A nanobody against a colicin E3/pyocin S6 family cytotoxin

The surface this nanobody covers is a few short stretches of strand and the loops around them, on a cytotoxin of the colicin E3/pyocin S6 family from Pseudomonadota. Every structure and outcome we discuss is computed, so binding here is a prediction and never a measurement.

Here is the target: MLANQRNRTLGLSKYIPAPKDLPGYPDAVSVKRKTPVQGGGMLRKRWKLKGGCICEWDSQHGEVEMYTKRGKHMGAFDPQTGAAIPGKGADPTRMIEP

And here is the starting nanobody: QVQLQESGGGLVQAGGSLKLSCTASGLLSEFAAAGWFRQIARKKREFVASIEIDGGSTNYLDSVKGRFIISRDDAKNTLYLQMNSLKPEDTAVYYCAASLTLRGIYTPERWAYWGQGTQVTVSS

A model of the two together, with the target as the first chain:
Amino acid sequence: MLANQRNRTLGLSKYIPAPKDLPGYPDAVSVKRKTPVQGGGMLRKRWKLKGGCICEWDSQHGEVEMYTKRGKHMGAFDPQTGAAIPGKGADPTRMIEP
Amino acid sequence: QVQLQESGGGLVQAGGSLKLSCTASGLLSEFAAAGWFRQIARKKREFVASIEIDGGSTNYLDSVKGRFIISRDDAKNTLYLQMNSLKPEDTAVYYCAASLTLRGIYTPERWAYWGQGTQVTVSS
């Protein structure tokens, strides 16, 4: 009843659970998680696409973070459409373990 | 931010040949696919050719099969489109593109990275 209201009142971070499937990436296959979330307590949900690119779930925004097969960040993408999200492009300083 | 740059466009007589090149600021080998689209005036961009980065599998628009050859040189980080037996109908702006996915390769909206385009004009 009040958990969502309490979170809003306290200014707590939004959490969007990882979906089972990614309609925008129908070839995505769930793989072993490797990337710690900010704060270090849990690992991000991860998929691999045909072609070798890696998607990780952004539970704060409900988006997929896309990485190349070598772990280079390529931006945020919509899980439903596969479209790039404006203003959330590649950050060359971000790398993950492939 | 990955940037793509085309070169090699120009004016050529029907029946002639041109070879387009595309270079990238980041490694093309990091992508799932690379390809070429073209835009005839006032029309939507149309798929021309693609190559899968792993394995080298190619796809072509039916009207260019046998005349156009897509290839890449990993050492030079360069994508090519050899265009032979050119027809006036091939006149267009040609775009290099790169994709993080192998799905939907015929649909321009599925490609996240684009060059500025190079004009190819085929005269009668």
């Amino acid at each position: 009843m009040l958990a969502n209201q309490r979170n809003r009142t306290l200014g707590l971070s939004k959490y969007i659970p990882a979906p089972k499937d990614l309609p925008g990436y129908p070839d995505a296959v769930s793989v072993k998680r490797k990337t710690p979330v900010q704060g270090g307590g849990m690992l991000r949900k991860r998929w691999k696409l045909k072609g070798g690119c890696i998607c990780e779930w952004d539970s704060q925004h409900g988006e997929v973070e896309m990485y190349t097969k070598r772990g280079k960040h390529m931006g945020a993408f919509d899980p439903q459409t596969g479209a790039a999200i404006p203003g959330k492009g590649a950050d060359p300083t971000r790398m993950i373990e492939p | 931010q990955v940037q793509l740059q085309e070169s090699g466009g120009g004016l050529v007589q029907a029946g002639g040949s041109l070879k387009l090149s595309c270079t990238a600021s980041g490694l093309l080998s990091e992508f799932a696919a690379a390809g070429w689209f073209r835009q005839i005036a006032r029309k939507k961009r149309e798929f021309v050719a693609s190559i899968e980065i792993d394995g080298g599998s190619t796809n072509y628009l039916d009207s260019v099969k046998g005349r156009f050859i897509i290839s890449r040189d990993d050492a030079k980080n360069t994508l090519y489109l050899q265009m032979n037996s050119l027809k006036p109908e091939d006149t267009a702006v040609y775009y290099c593109a790169a994709s993080l996915t192998l799905r939907g390769i015929y649909t321009p909206e599925r490609w996240a990275y684009w060059g500025q385009g190079t004009q190819v004009t085929v005269s009668s």

We number straight along each chain, with no antibody numbering scheme. The binder's CDR1 lies by the target's Thr68, Lys69 and Arg70, while CDR2 reaches Lys69. CDR3 covers the target's Cys53, Met66, Met74 and Phe77 and extends to the loops nearby. Each candidate is made from the working design, our best so far, and compared with it.

We begin in CDR1 with E30N, which is predicted to weaken binding sharply. The binder's Glu30 hydrogen-bonds to the target's Thr68 and forms a salt bridge with Arg70. With neutral asparagine, the model finds no reliable way to dock the nanobody, which suggests that the charge matters.

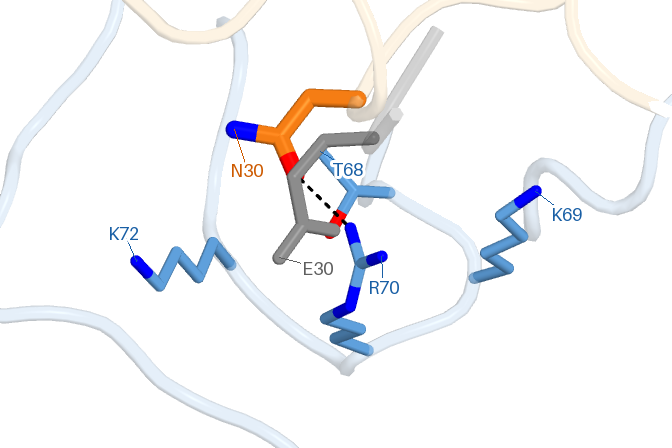
E30N near the target's Thr68, Lys69, Arg70 and Lys72, with the old side chain gray, the new one orange and target residues blue. Each close-up shows one of several predicted models, with close polar atoms joined by dashes; the text goes by what most predictions agree on, which may be fewer bonds.

The pair F31I/I53Y is strongly disfavored by the calculation. The binder's Phe31 rests on the target's Met74, while Ile53 in CDR2 only grazes Lys69. No convincing complex emerges, and we cannot divide the blame between the lost ring and the added one.

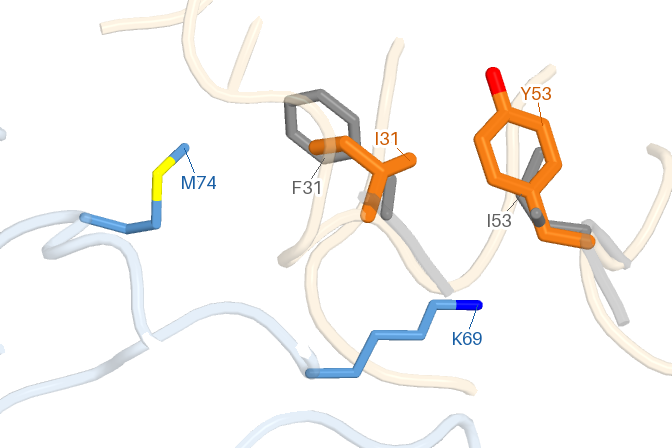
F31I/I53Y laid onto the earlier pose, with the target's Lys69 and Met74.

E30D is predicted to strengthen binding. Aspartate keeps the charge on a side chain one carbon shorter. It gives up the hydrogen bond to the target's Thr68 but still leans on that residue, and it now forms salt bridges with Lys72 as well as Arg70. The shorter reach seems to place the carboxylate better between these positive groups. Asp30 enters the working design.

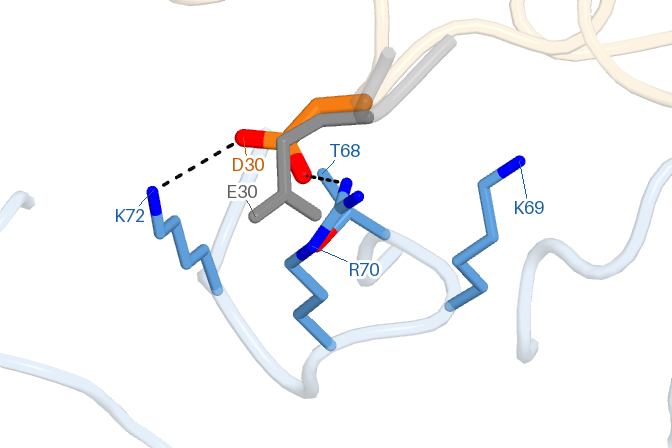
E30D with the target's Thr68, Lys69, Arg70 and Lys72.

The calculation disfavors A32P. The binder's Ala32 sits against the target's Gly51, and proline keeps that contact while adding Cys53. The contacts do not explain the loss, though proline may constrain the CDR1 backbone awkwardly.

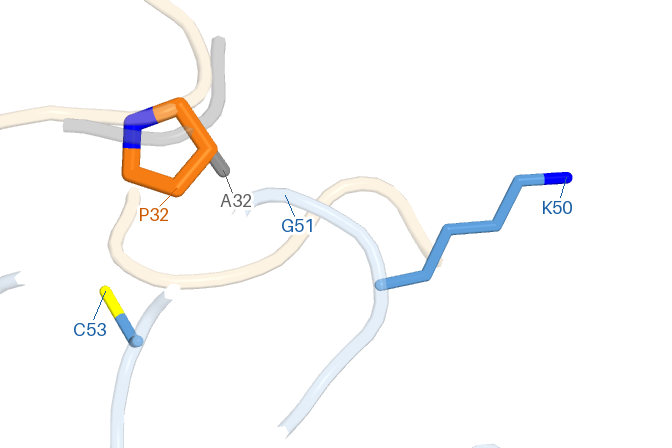
A32P beside the target's Lys50, Gly51 and Cys53.

With A32V/D54Q, predicted binding falls steeply. Valine brings a branched side chain to the target's Gly51, and glutamine removes the charge that pairs the binder's Asp54 with Lys69. The model gives no dependable pose, and either change could be responsible.

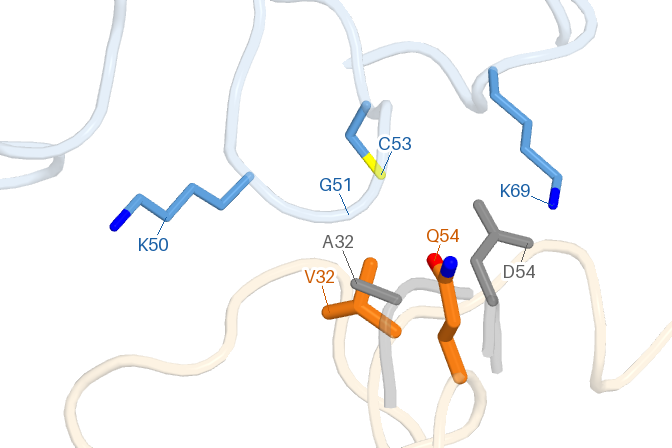
A32V/D54Q with the target's Lys50, Gly51, Cys53 and Lys69.

In CDR3, T101V/L102Q is predicted to weaken binding. The binder's Thr101 only brushes the target's Asp27 and Leu49, whereas valine settles against Tyr25. Leu102 lies on Lys50 and Gly51, but glutamine keeps only Gly51. The binder's Gln1 also gains a hydrogen bond to the backbone of the target's Ala90. Losing leucine's nonpolar contact may outweigh these gains, though we cannot separate the changes.

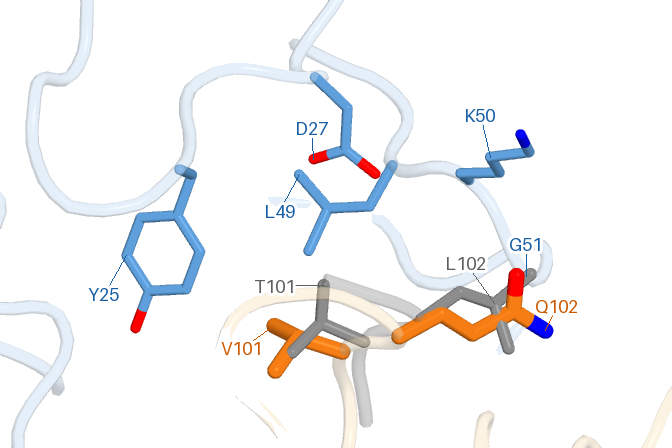
T101V/L102Q among the target's Tyr25, Asp27, Leu49, Lys50 and Gly51.

T101D/R103T is favored by the calculation. The new Asp101 lies against the target's Tyr25, and Thr103 rests on Pro26, which the long arginine scarcely touches. The binder's Leu102 lets go of Gly51 but stays on Lys50. Short side chains may fit this loop more closely, although neither change can take the credit alone. Both join Asp30 in the working design.

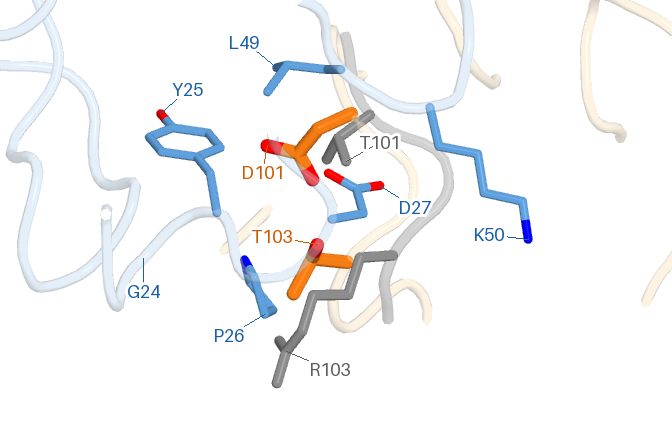
T101D/R103T with the target's Gly24 to Asp27, Leu49 and Lys50.

D101E/L102R brings a large predicted loss of binding. The longer glutamate slips off the target's Tyr25, only skimming it, Leu49 and Lys50. Arginine covers Lys50 and Gly51 but brings a positive charge close to a lysine. The binder's Thr103 also shifts from Pro26 to Asp27. Poorer packing, charge repulsion or both could be at work.

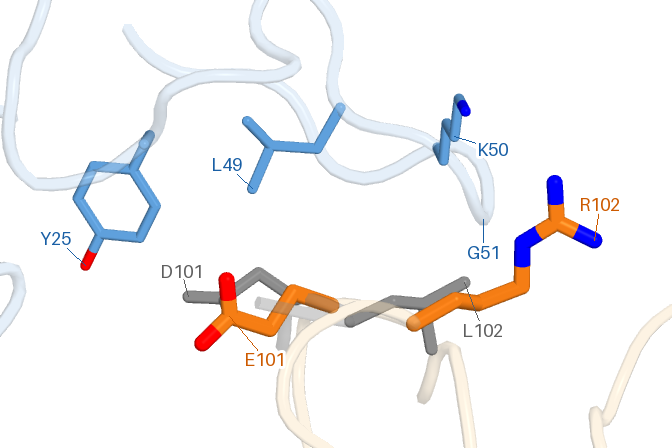
D101E/L102R near the target's Tyr25, Leu49, Lys50 and Gly51.

Back in CDR1, D30N is heavily disfavored. Asparagine has nearly the shape of aspartate, so this is a clean test of charge. It still touches the target's Thr68, but the salt bridges to Arg70 and Lys72 give way to a hydrogen bond with Arg70. The binder's Ser29 also loses its backbone hydrogen bond to Lys69. Polarity alone appears insufficient here.

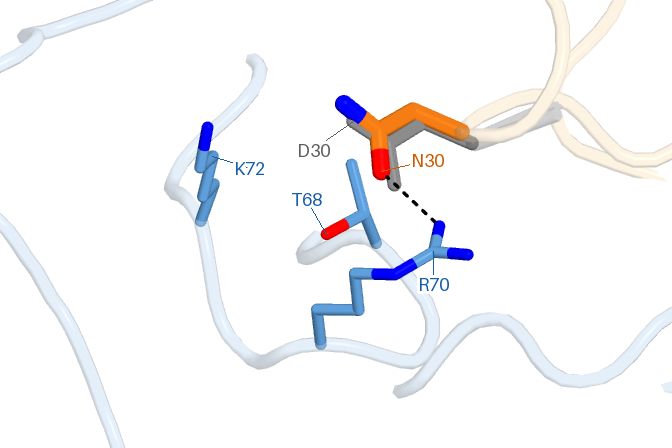
D30N with the target's Thr68, Arg70 and Lys72.

Next door, S29V is predicted to weaken binding greatly. The binder's Ser29 makes backbone hydrogen bonds with the target's Lys69 and Arg70, while valine is left with only a glancing touch on Lys69. A bulkier side chain can evidently cost main-chain contacts, perhaps by holding the loop away.

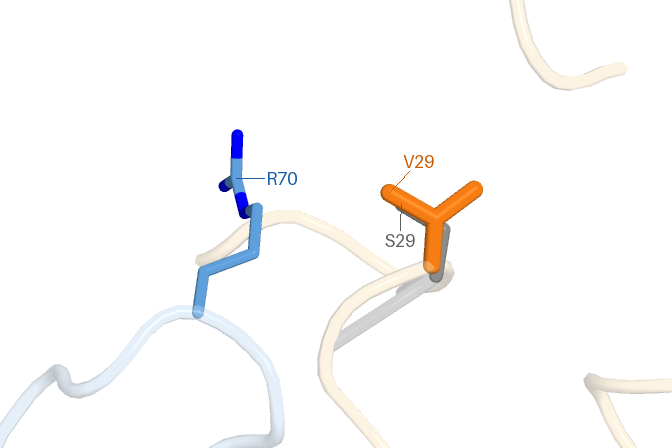
S29V beside the target's Arg70.

The calculation comes down hard against F31E. The binder's aromatic ring on the target's Met74 becomes a carboxylate, and no trustworthy pose remains. Methionine is a good partner for a ring but offers nothing to balance a charge, which probably accounts for the result.

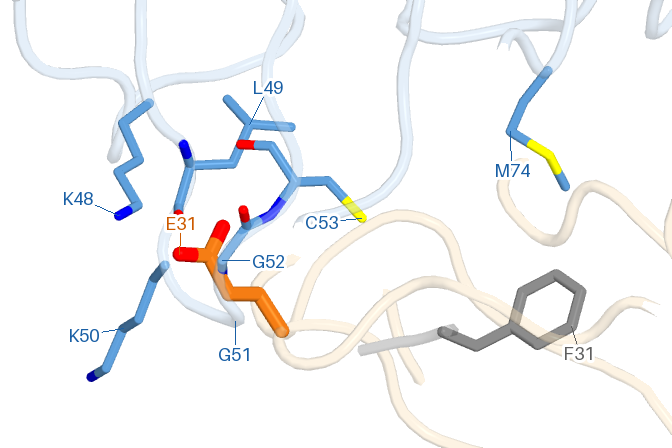
F31E laid onto the earlier pose, with the target's Lys48 to Cys53 and Met74.

For L100Q, the prediction is weaker binding. The binder's Leu100 nestles among the target's Cys53, Met66, Met74 and Phe77. Glutamine keeps Met66 and Phe77 and reaches Tyr25 with a hydrogen bond, but loses Cys53 and Met74. That bond apparently does not repay the loss of hydrophobic packing.

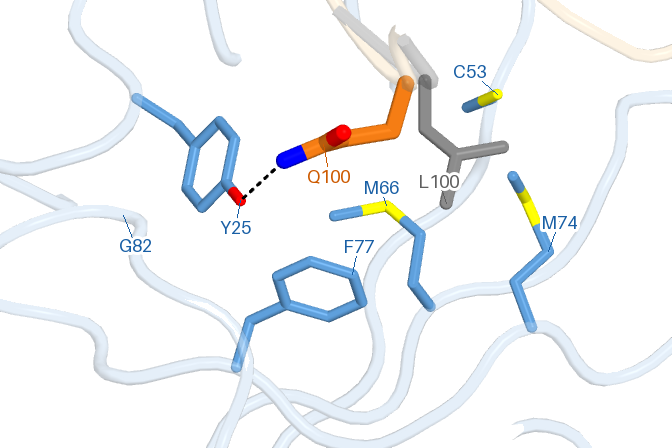
L100Q among the target's Tyr25, Cys53, Met66, Met74, Phe77 and Gly82.

A32W/Y113I is strongly disfavored, and the model cannot place it with confidence. Tryptophan puts a very large ring where alanine meets the target's Gly51. Isoleucine replaces the binder's Tyr113, which lies on Met74 and hydrogen-bonds to its backbone. Crowding and the lost tyrosine are both plausible causes.

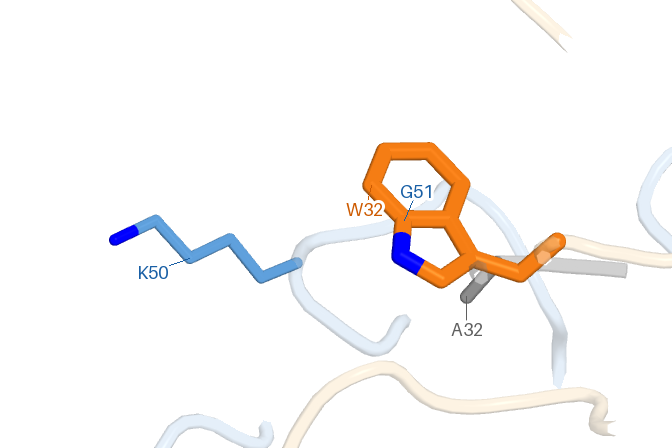
A32W, one of this candidate's changes, by the target's Lys50 and Gly51.

Predicted binding drops sharply with S29Y. Serine's backbone bonds to the target's Lys69 and Arg70 give way to an uncertain pose. Tyrosine has a hydroxyl too, so together with valine, it suggests that this position needs a small residue.

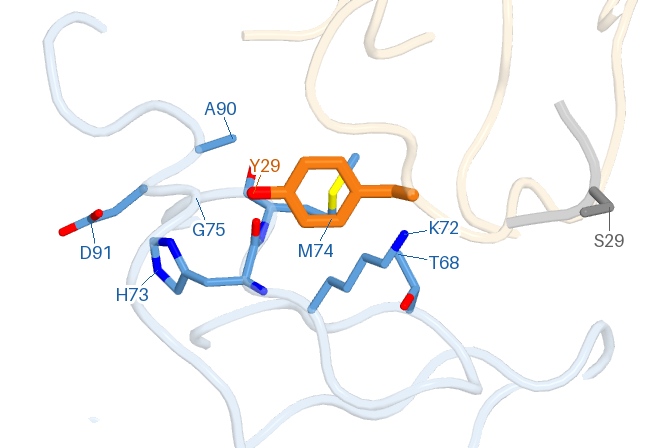
S29Y laid onto the earlier pose, with the target's Thr68, Lys72 to Gly75, Ala90 and Asp91.

In CDR2, D54A leaves predicted binding essentially unchanged. The salt bridge to the target's Lys69 disappears, alanine makes no lasting contact, and the binder's Ser29 loses its backbone bond to Arg70. This salt bridge seems to contribute little, perhaps because water competes for it. The working design keeps Asp54.

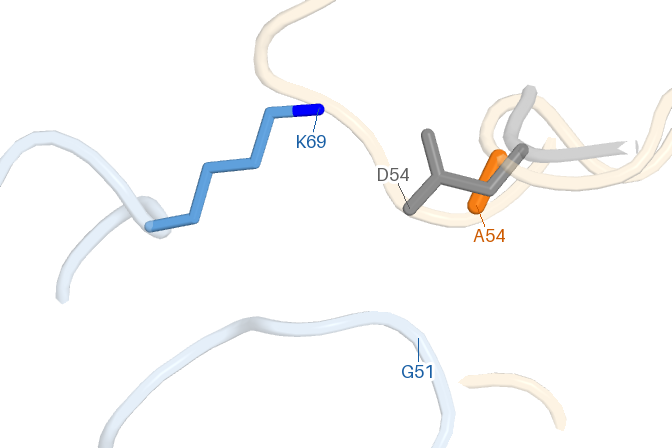
D54A with the target's Gly51 and Lys69.

D30L/L102I is predicted to weaken binding severely. Leucine cannot replace the binder's salt bridges to the target's Arg70 and Lys72, and isoleucine reshapes the side chain lying on Lys50. No reliable complex forms in the model. The asparagine results point to the lost charge, but isoleucine may contribute.

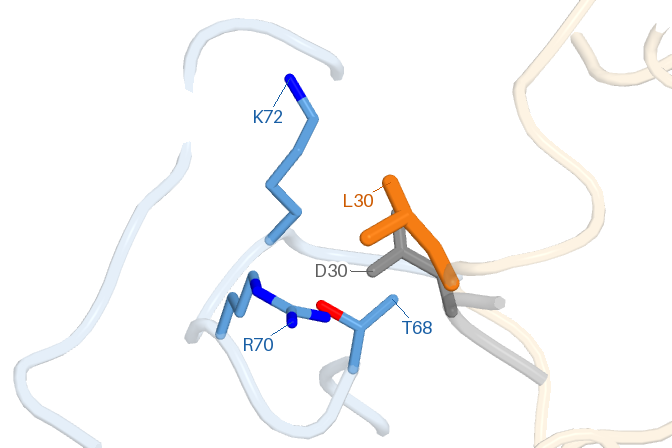
D30L, one change of the pair, near the target's Thr68, Arg70 and Lys72.

A32G is disfavored by the calculation. Without its methyl group, this binder residue hardly reaches the target's Gly51. Leu102 regains contact with Gly51 and Ser29 adds a hydrogen bond to Arg70, yet these do not compensate. Alanine may give just enough packing while keeping the loop steadier than glycine does.

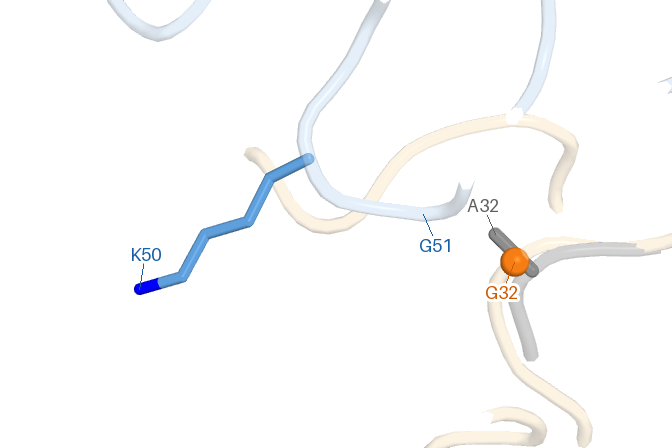
A32G beside the target's Lys50 and Gly51.

With R110S, the model predicts much weaker binding. The binder's Arg110 hydrogen-bonds to the backbone at the target's Gly24 and Thr81, whereas serine holds no stable contact. The effects spread: Ala112 leaves the target's Phe77, and Tyr113 loses its bond to Met74. Asp101 gains contact with Leu49 but sits near the like-charged Asp27, and Leu102 returns to Gly51. The arginine appears to hold CDR3 in position.

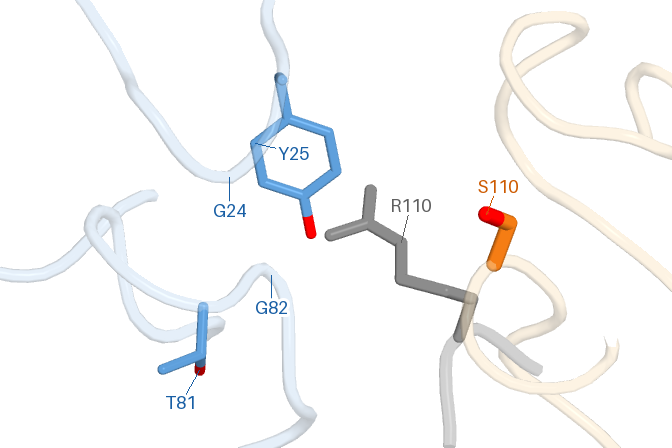
R110S with the target's Gly24, Tyr25, Thr81 and Gly82.

The calculation strongly disfavors D30Q/D54S. These changes remove the binder's charges facing the target's Arg70, Lys72 and Lys69, leaving no credible pose. Since alanine is tolerated at position 54 and asparagine is costly at 30, the loss of Asp30 is the likelier cause.

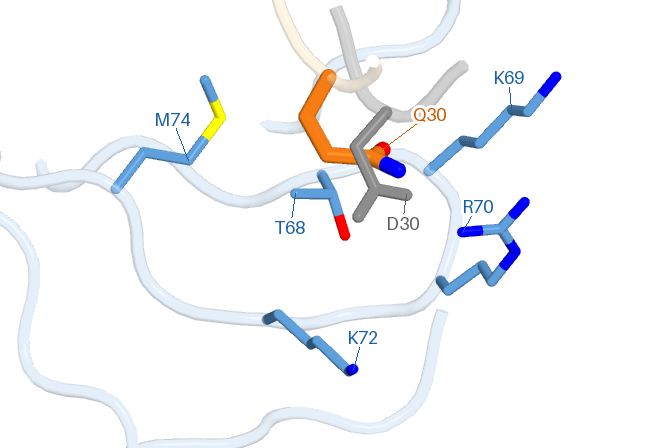
D30Q, one change of the pair, with the target's Thr68, Lys69, Arg70, Lys72 and Met74.

The best design overall carries E30D/T101D/R103T. Its modelled interface is confident, and it is predicted to bind far more strongly than the starting nanobody.

Its sequence is: QVQLQESGGGLVQAGGSLKLSCTASGLLSDFAAAGWFRQIARKKREFVASIEIDGGSTNYLDSVKGRFIISRDDAKNTLYLQMNSLKPEDTAVYYCAASLDLTGIYTPERWAYWGQGTQVTVSS

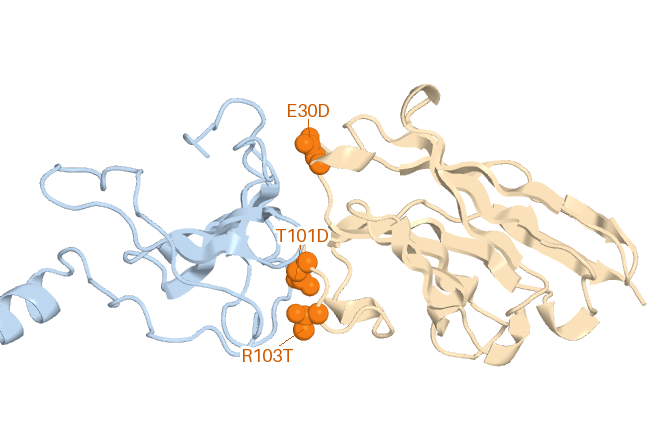
The final complex, with the target pale blue, the binder pale orange and side chains that differ from the start as orange spheres.

So what does this target want? In CDR1, the predictions favor a negative charge at binder position 30, preferably aspartate, facing the target's Arg70 and Lys72. Around it they favor small serine at 29, phenylalanine at 31 on Met74, and alanine at 32 against Gly51. In CDR3, they favor hydrophobic leucine at 100 in the patch around Met66 and Phe77, and arginine at 110 to reach the target's backbone. Asp101 and Thr103 are favored as a pair along Tyr25 and Pro26. Leu102 and Tyr113 are sensible to keep, though neither is changed on its own, while the salt bridge from position 54 looks dispensable.

The predictions argue against neutralizing position 30, enlarging 29, putting proline or glycine at 32, cutting back Arg110, or setting a charged or polar side chain at 31 or 100 against the target's hydrophobic patch.